# Nanobody interface with an ArsR family transcriptional regulator

An aspartate on one of the target's helices stood out at this site, offering a negative charge on a surface made largely of small or nonpolar residues. The target was an ArsR family transcriptional regulator, possibly a single domain of it, and the binder was a 125-residue nanobody. Every structure described here, and every gain, loss or lack of change in binding, was a computational estimate rather than a measurement.

Target sequence: MTTALHATVEAQACCAPLVAAPISPPDAEALARTLKALADPTRLRLLSLVAAHEGGEACVCDLTDPVGLSQPTVSHHLKVLVDAGLLTRDKRGVWAYYALVPGALDSVAAVLATRLRG

Starting nanobody: QVQLQESGGGLVQAGGSLRLSCAASGHTSNIYAIGWFRQAPGKEREFVGAIKWSDGSTSYADSVKDRFTISRDNAKNTVYLEMNNLKPEDTAVYYCAALLLLLPDLSGIELYQYWGQGTQVTVSS

Here is the predicted structure of the unmutated complex.
């Protein structure tokens, strides 16, 4: 008796109803901030390098040579990743150590797979 | 960097009420949600409830759903946990935590990156 159930019979080409709630504007903004942080070749390489280091963490001093950039530039990229919630930062004396937030990339992938596909 | 500071804990009689505050500072524009968690002696830290930063929507653990309310100050950067009809089993250290990533289930404790120091709540019988 609810008229919404008839949609399977009346597959109107131009006006099909929504089958799920679309992503909200605030959630789209939050996801976009994360995706913008990932959308950079240097930051992808930095994430990969951090994940590949023994113990799951890397000092900024170990990251400059592999990416071929100055320490201030590498530190800027790492800050962008920390501000997006993809890395943690732990200062130990004069050096900062960075680690992936466990499960963060899996969460981003799950959001893309579920909230944007429907 | 986000810093969180809880306040408002204390001793209260069963059936009573208490309001906790969580003040956030630093890069708060990056916060997606603030969650409340608690840890009773000898137990794992467990989800209590959370509020999305942008739209104020809330979710709660079933054990507290009709007794606890989370709200956000419109002046920003402070979240409250209002606890009513308190029971001895609510005795715990209460923590607030910040989530920066969009997370469909806000109870996912592993993804909360910044934590306060905790505030003790003790409910006497």
């Amino acid at each position: 008796m609810t008229t919404a159930l008839h949609a399977t019979v009346e597959a109107q080409a131009c006006c099909a109803p929504l089958v799920a709630a679309p992503i909200s504007p605030p959630d789209a903004e939050a996801l976009a901030r994360t995706l913008k942080a990932l959308a950079d070749p240097t930051r992808l390489r930095l994430l990969s390098l951090v994940a590949a280091h023994e113990g799951g963490e890397a000092c900024v001093c170990d990251l400059t040579d592999p990416v071929g950039l100055s320490q201030p530039t590498v530190s800027h990229h790492l800050k962008v990743l920390v501000d997006a919630g993809l890395l943690t930062r732990d200062k130990r004396g004069v050096w900062a150590y960075y680690a992936l937030v466990p499960g963060a990339l899996d969460s981003v992938a799950a959001v893309l797979a579920t909230r944007l596909r429907g | 960097q986000v810093q969180l500071q809880e306040s408002g804990g204390g001793l209260v009689q069963a059936g009573g009420s208490l309001r906790l505050s969580c003040a956030a500072s630093g890069h708060t524009s990056n916060i997606y949600a603030i969650g409340w968690f608690r840890q009773a002696p000898g137990k794992e830290r467990e989800f209590v409830g959370a509020i999305k930063w942008s739209d104020g929507s809330t979710s709660y653990a079933d054990s507290v759903k009709d007794r606890f309310t989370i709200s956000r100050d419109n002046a920003k950067n402070t979240v409250y946990l209002e606890m009513n009809n308190l029971k001895p089993e609510d005795t715990a250290v209460y923590y607030c935590a910040a989530l920066l990533l969009l997370l469909p289930d806000l109870s996912g404790i592993e993804l909360y990156q910044y934590w306060g120091q905790g505030t003790q709540v003790t409910v006497s019988s």

Residues are numbered sequentially along each chain, not by an antibody scheme. The aspartate was target D27, which formed a salt bridge with binder K52 in CDR2 and a hydrogen bond with binder Y32 in CDR1. CDR3 lay across target G85, A104, V111 and their neighbors. Each variant was compared with the template, meaning the best design up to that point. Substitutions always refer to the binder.

## CDR3 and the flanking polar contacts

The first variant combined P104L and E110S in CDR3. Binder P104 had rested on target V111, while E110 only grazed target P102. Together they were predicted to leave binding about the same, and the starting design remained the template. The leucine reached target A110 and R115 as well as V111, the serine made only faint contacts, and binder L102 picked up target A30. The wider contact brought no evident benefit.

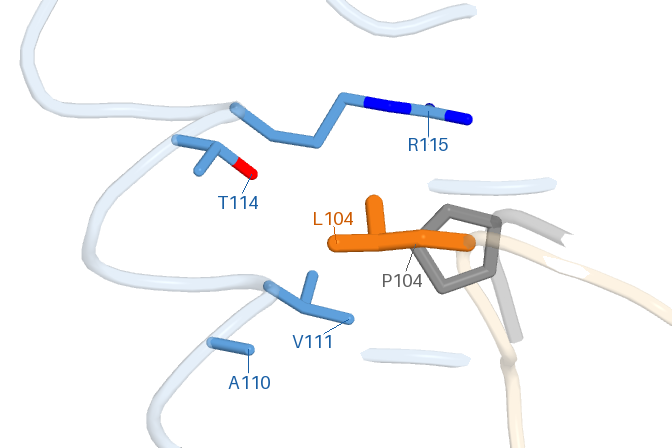
P104L beside target A110, V111, T114 and R115, with the old side chain in gray, the new one in orange and target residues in blue. Dashes in these pictures mark polar contacts in a single prediction; the text counts only contacts that most of the models share.

Y32N and Q113H altered opposite sides of the interface. Besides its hydrogen bond, Y32 had leaned on target D27 and A30. Q113, in CDR3, had hydrogen-bonded to the backbone of target L87 and lain against G85, T88 and V101. This variant was predicted to weaken binding. It could not be placed reliably on the target, so its contacts were unknown. Asparagine lacks the ring and reach of tyrosine, and histidine presents its polar atoms differently from glutamine, so either could have been responsible.

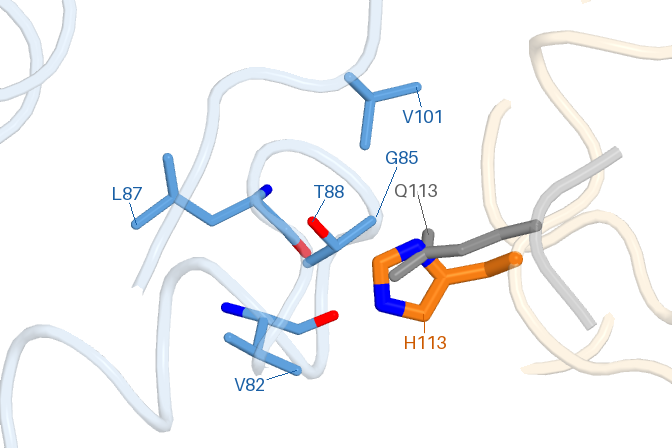
Q113H with target V82, G85, L87, T88 and V101.

L103P replaced a CDR3 leucine that had only brushed target S107. The substitution was predicted to strengthen binding greatly, and the variant became the template. The proline itself scarcely touched target V111, but its surroundings shifted. Binder L100 gained contact with target D83, P104 with target S107 and E110 with target P102, while L101 lost target T34. Because proline restricts the backbone, it probably favored a loop shape that seated the other residues better.

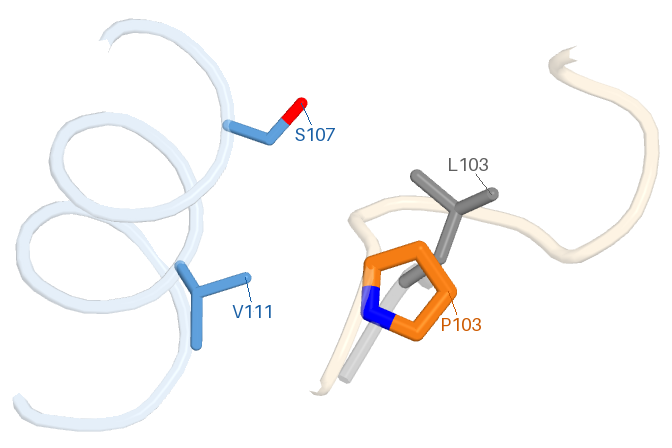
L103P with target S107 and V111.

Next came P104S with L111F. In the new template, binder P104 lay on target S107 and V111, and binder L111 covered target G103, A104 and S107. The pair was predicted to weaken binding and was not kept. The serine formed a backbone hydrogen bond to S107 but no longer packed against V111, while the phenylalanine met the same residues as the leucine. Lost nonpolar contact at 104 or an awkward fit at 111 could each explain the result.

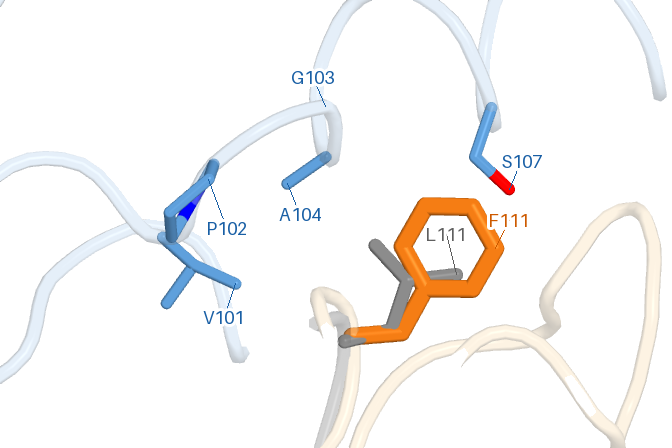
L111F with target V101, P102, G103, A104 and S107.

L100F and L101S changed adjacent CDR3 leucines, the first resting on target D83 and the second on target G85 and A104. Weaker binding was predicted. The phenylalanine only skimmed target R33, D83 and G85, and the serine only skimmed T34 and A84. Binder L111 also lost target G103, although P104 gained target A110. The likely cost was two close nonpolar contacts, with one replacement perhaps too bulky and the other too small and polar.

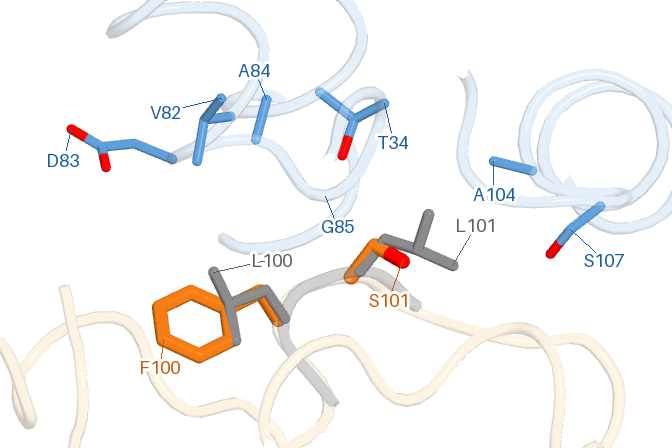
L100F and L101S among target T34, D83, A84, G85 and A104.

P103F revisited the proline at binder position 103, whose only contact was a light one with target V111. It was predicted to weaken binding severely, and no dependable pose emerged. With leucine and phenylalanine both faring much worse than proline, this position appeared to matter for loop shape more than for hydrophobic bulk.

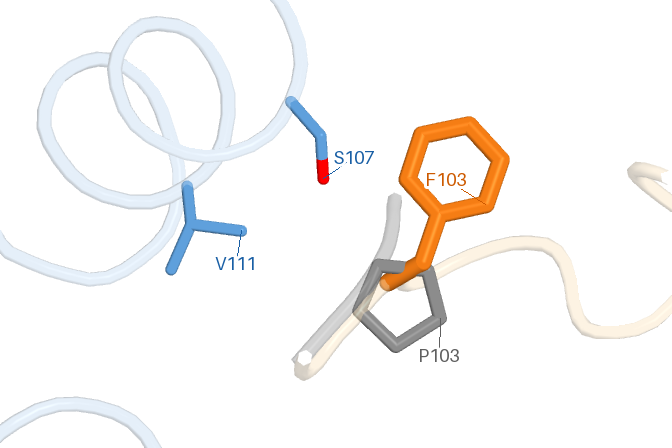
P103F with target S107 and V111.

## CDR1 and the CDR3 contacts around target G103

Y32R exchanged the tyrosine that hydrogen-bonded to target D27 and rested on D27 and A30. The prediction was for much weaker binding. The model offered no trustworthy placement of the nanobody, so any reason is tentative. Arginine can pair with aspartate, but binder K52 already supplied a positive partner, and a flexible chain may have been a poor replacement for a ring lying against the helix.

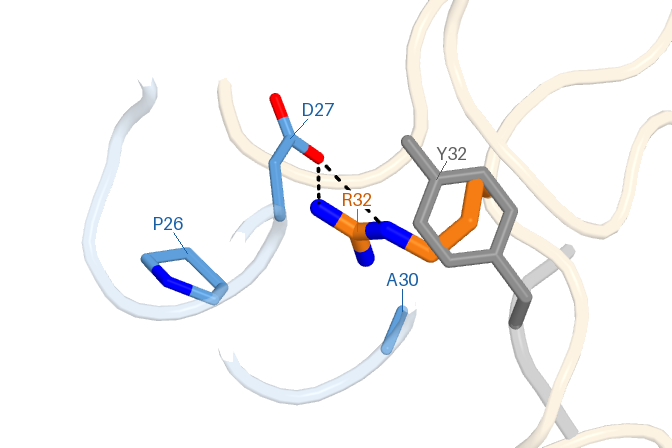
Y32R with target P26, D27 and A30.

H27S shortened a CDR1 residue that had made only glancing contact with target D83. Predicted binding was essentially unchanged, and the template kept its histidine. The serine had no consistent contact with the target, suggesting that this position lay at the rim and contributed little.

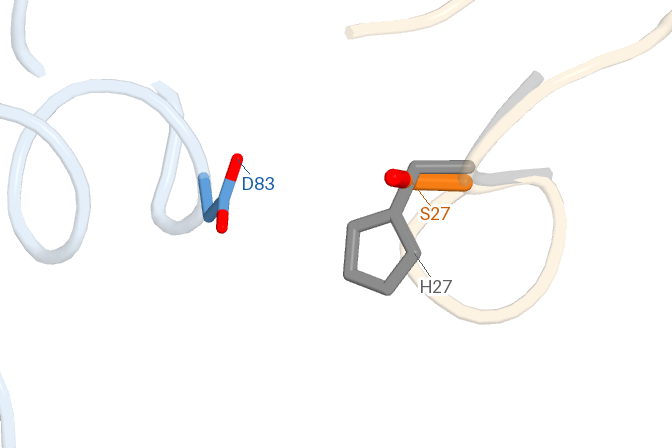
H27S with target D83.

Another variant paired N30V in CDR1 with L111R. In the template, N30 made a backbone hydrogen bond to target R33, and L111 sat over target G103, A104 and S107. These substitutions were predicted to weaken binding sharply. The valine lay against target D83 without the bond to R33, the arginine made only loose contacts, and binder P104 lost target V111. A charged group plausibly suited this uncharged patch poorly, though the change at 30 may have mattered as much.

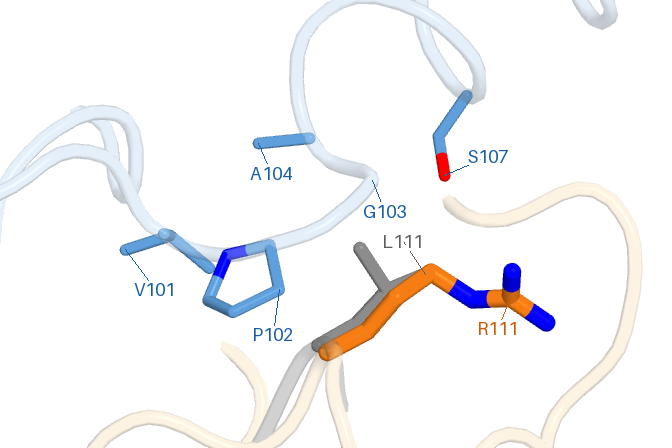
L111R with target V101, P102, G103, A104 and S107.

## CDR3 along the target's loops and strand

E110Q was combined with Q113L. Binder E110 had packed against target P102, while Q113 hydrogen-bonded to the backbone of target V82 and L87 and touched G85 and V101. The variant was predicted to weaken binding. The leucine kept the packing, but its side chain could not make the hydrogen bonds, and the glutamine at 110 hardly met the target. Binder L100, L101 and L111 each lost a contact too. This suggested that Q113 helped hold the loop in place, although its effect was not separated from that of E110Q.

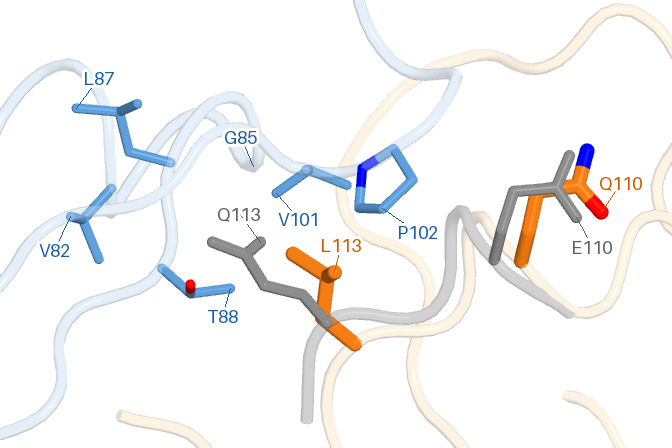
Q113L and E110Q with target V82, G85, L87, V101 and P102.

L100I swapped the leucine on target D83 for its isomer. This was predicted to weaken binding. The isoleucine lay on target A84 and G85 instead of D83. Since size and hydrophobicity were preserved, shape was the likely cause: isoleucine branches closer to the backbone and may not have reached the same surface.

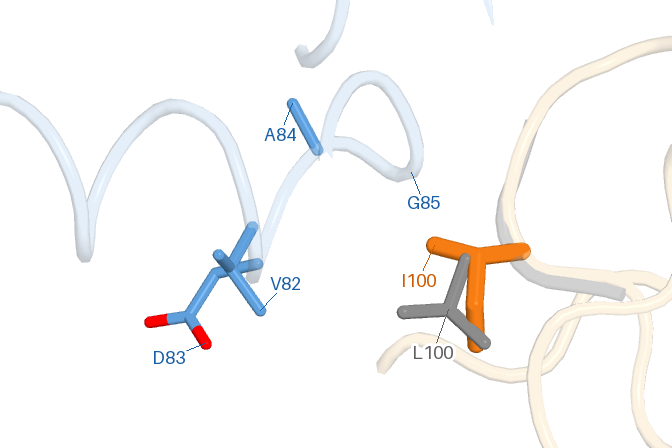
L100I with target V82, D83, A84 and G85.

## The target D27 helix and the span of CDR3

Y32K put lysine in place of the tyrosine that bonded to target D27 and lay against A30. Binding was predicted to weaken greatly, again without a reliable pose. Both positively charged replacements had now fared badly on their own. Charge complementarity with D27 apparently could not replace the tyrosine's combination of a flat ring and a hydroxyl.

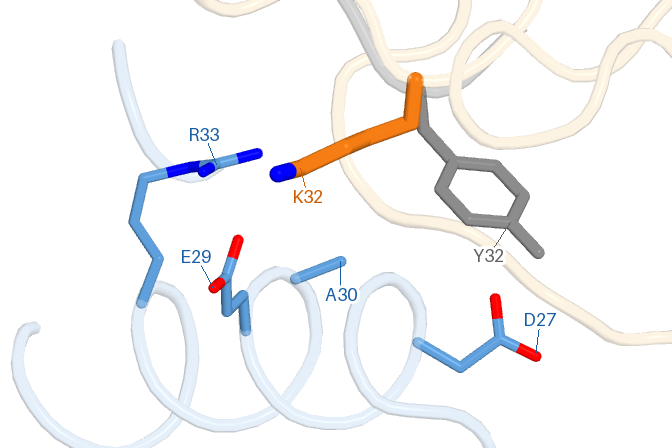
Y32K, laid onto the template's pose, with target D27, E29, A30 and R33.

E110Q appeared again, this time with L111M. The original glutamate had rested on target P102, and the leucine on target G103, A104 and S107. A large weakening of binding was predicted. The methionine kept all of the leucine's partners, but the glutamine only brushed target V101 and P102, and binder Q113 lost its bond to the target V82 backbone. These modest changes did not readily explain so large an effect.

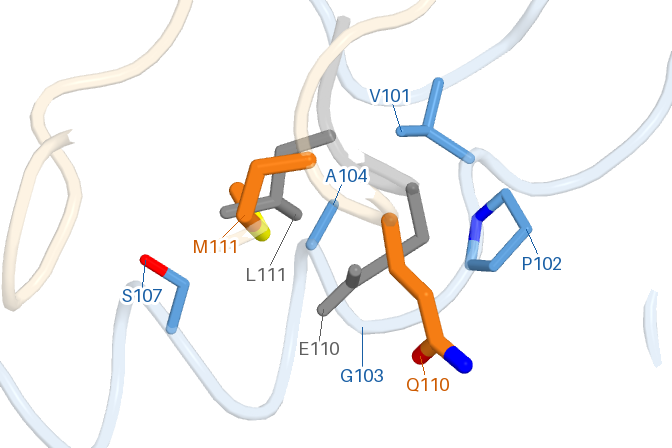
L111M and E110Q with target V101, P102, G103, A104 and S107.

L102I was tried with L111P. Binder L102 had bridged target D27 and V111, while L111 covered the patch from target G103 to S107. The pair was predicted to have little effect on binding and was not carried forward. The isoleucine kept both partners and added target L31, whereas the proline touched its patch only lightly. Binder P104 gained target A110, and L100 lost target D83. Gains and losses may have canceled, but close packing at binder position 111 was evidently not essential in this combination.

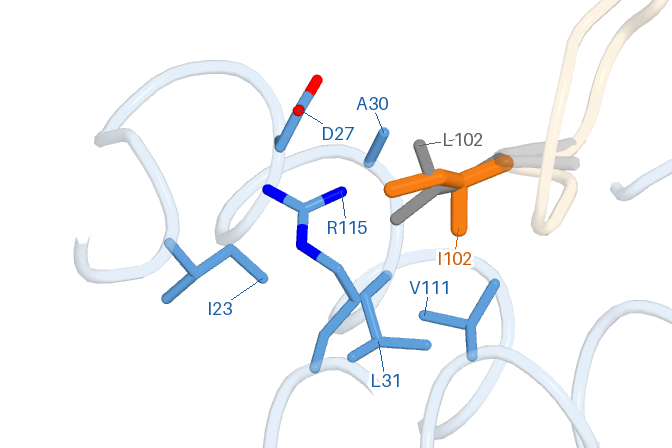
L102I with target I23, D27, A30, L31, V111 and R115.

N30F and L111Q replaced the asparagine whose backbone bonded to target R33 and the leucine over target G103, A104 and S107. They were predicted to weaken binding substantially. The phenylalanine rested on target D83 without the R33 bond, and the glutamine retained only a trace of contact with S107. Binder L101 and P104 gained contacts, while S54, L100 and E110 lost theirs. As with N30V and L111R, a nonpolar residue at 30 came with a polar one at 111, so the cause could not be assigned to either.

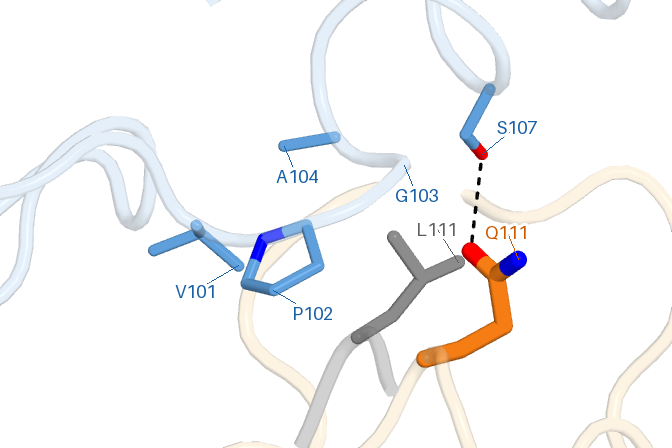
L111Q with target V101, P102, G103, A104 and S107.

P104Y was paired with E110S. Binder P104 had lain on target S107 and V111, and E110 on target P102. This variant was predicted to strengthen binding and became the template. The tyrosine made a backbone hydrogen bond to S107 and extended along the helix to target A110 and T114. The serine stayed against P102 and hydrogen-bonded to its backbone. Both the ring's reach and the serine's bond may have helped. E110S had brought no gain alongside P104L, but that was on the starting design, so neither substitution could be given sole credit.

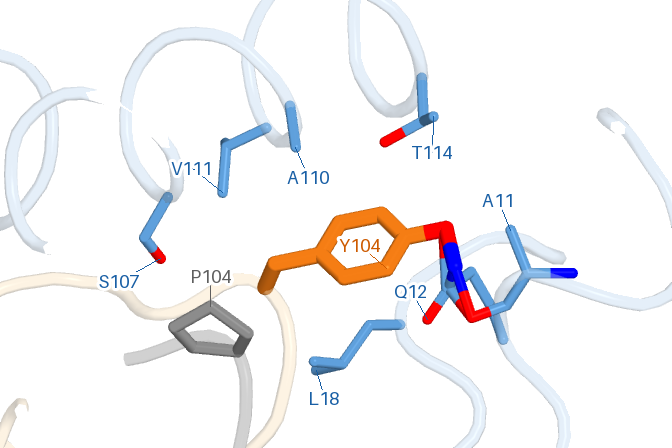
P104Y with target S107, A110, V111 and T114.

## The interface as a whole

The best design carried L103P, P104Y and E110S. It was predicted to bind far more strongly than the starting nanobody, and its interface was modeled with confidence.

Final nanobody: QVQLQESGGGLVQAGGSLRLSCAASGHTSNIYAIGWFRQAPGKEREFVGAIKWSDGSTSYADSVKDRFTISRDNAKNTVYLEMNNLKPEDTAVYYCAALLLLPYDLSGISLYQYWGQGTQVTVSS

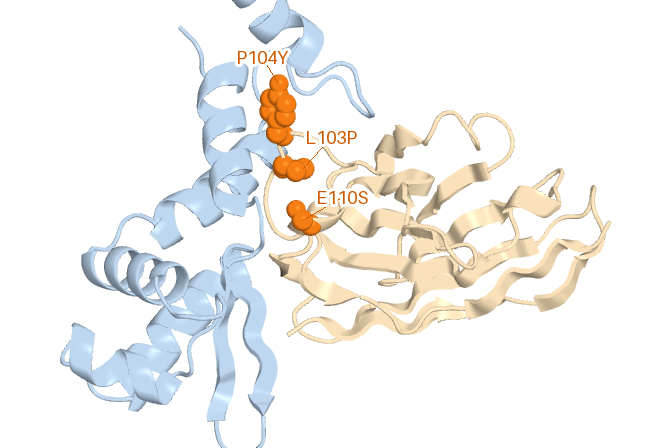
The final complex, with the target in pale blue, the binder in pale orange and side chains that differ from the start as orange spheres.

The predictions favored meeting target D27 with tyrosine at binder position 32, alongside the K52 salt bridge, which was never varied. In CDR3 they favored proline at 103, probably to shape a loop that laid aliphatic side chains on the target: L100 on D83, L101 on G85 and A104, L102 on D27, L31 and V111, and L111 on G103 to S107. Isoleucine at 102 with proline at 111 was tolerated. Tyrosine at 104 along the target helix and a small hydrogen-bonding serine at 110 were favored as a pair. The best design also kept N30 by target R33 and Q113 against the backbone of target V82 and L87.

The clearest things to avoid, on these predictions, were a positive charge at binder position 32, a large hydrophobic residue in place of P103, and isoleucine at 100. Evidence from paired substitutions also argued, less directly, against nonpolar residues at 30, phenylalanine at 100, serine at 101 or 104, glutamine at 110, polar or longer side chains at 111, and replacing Q113.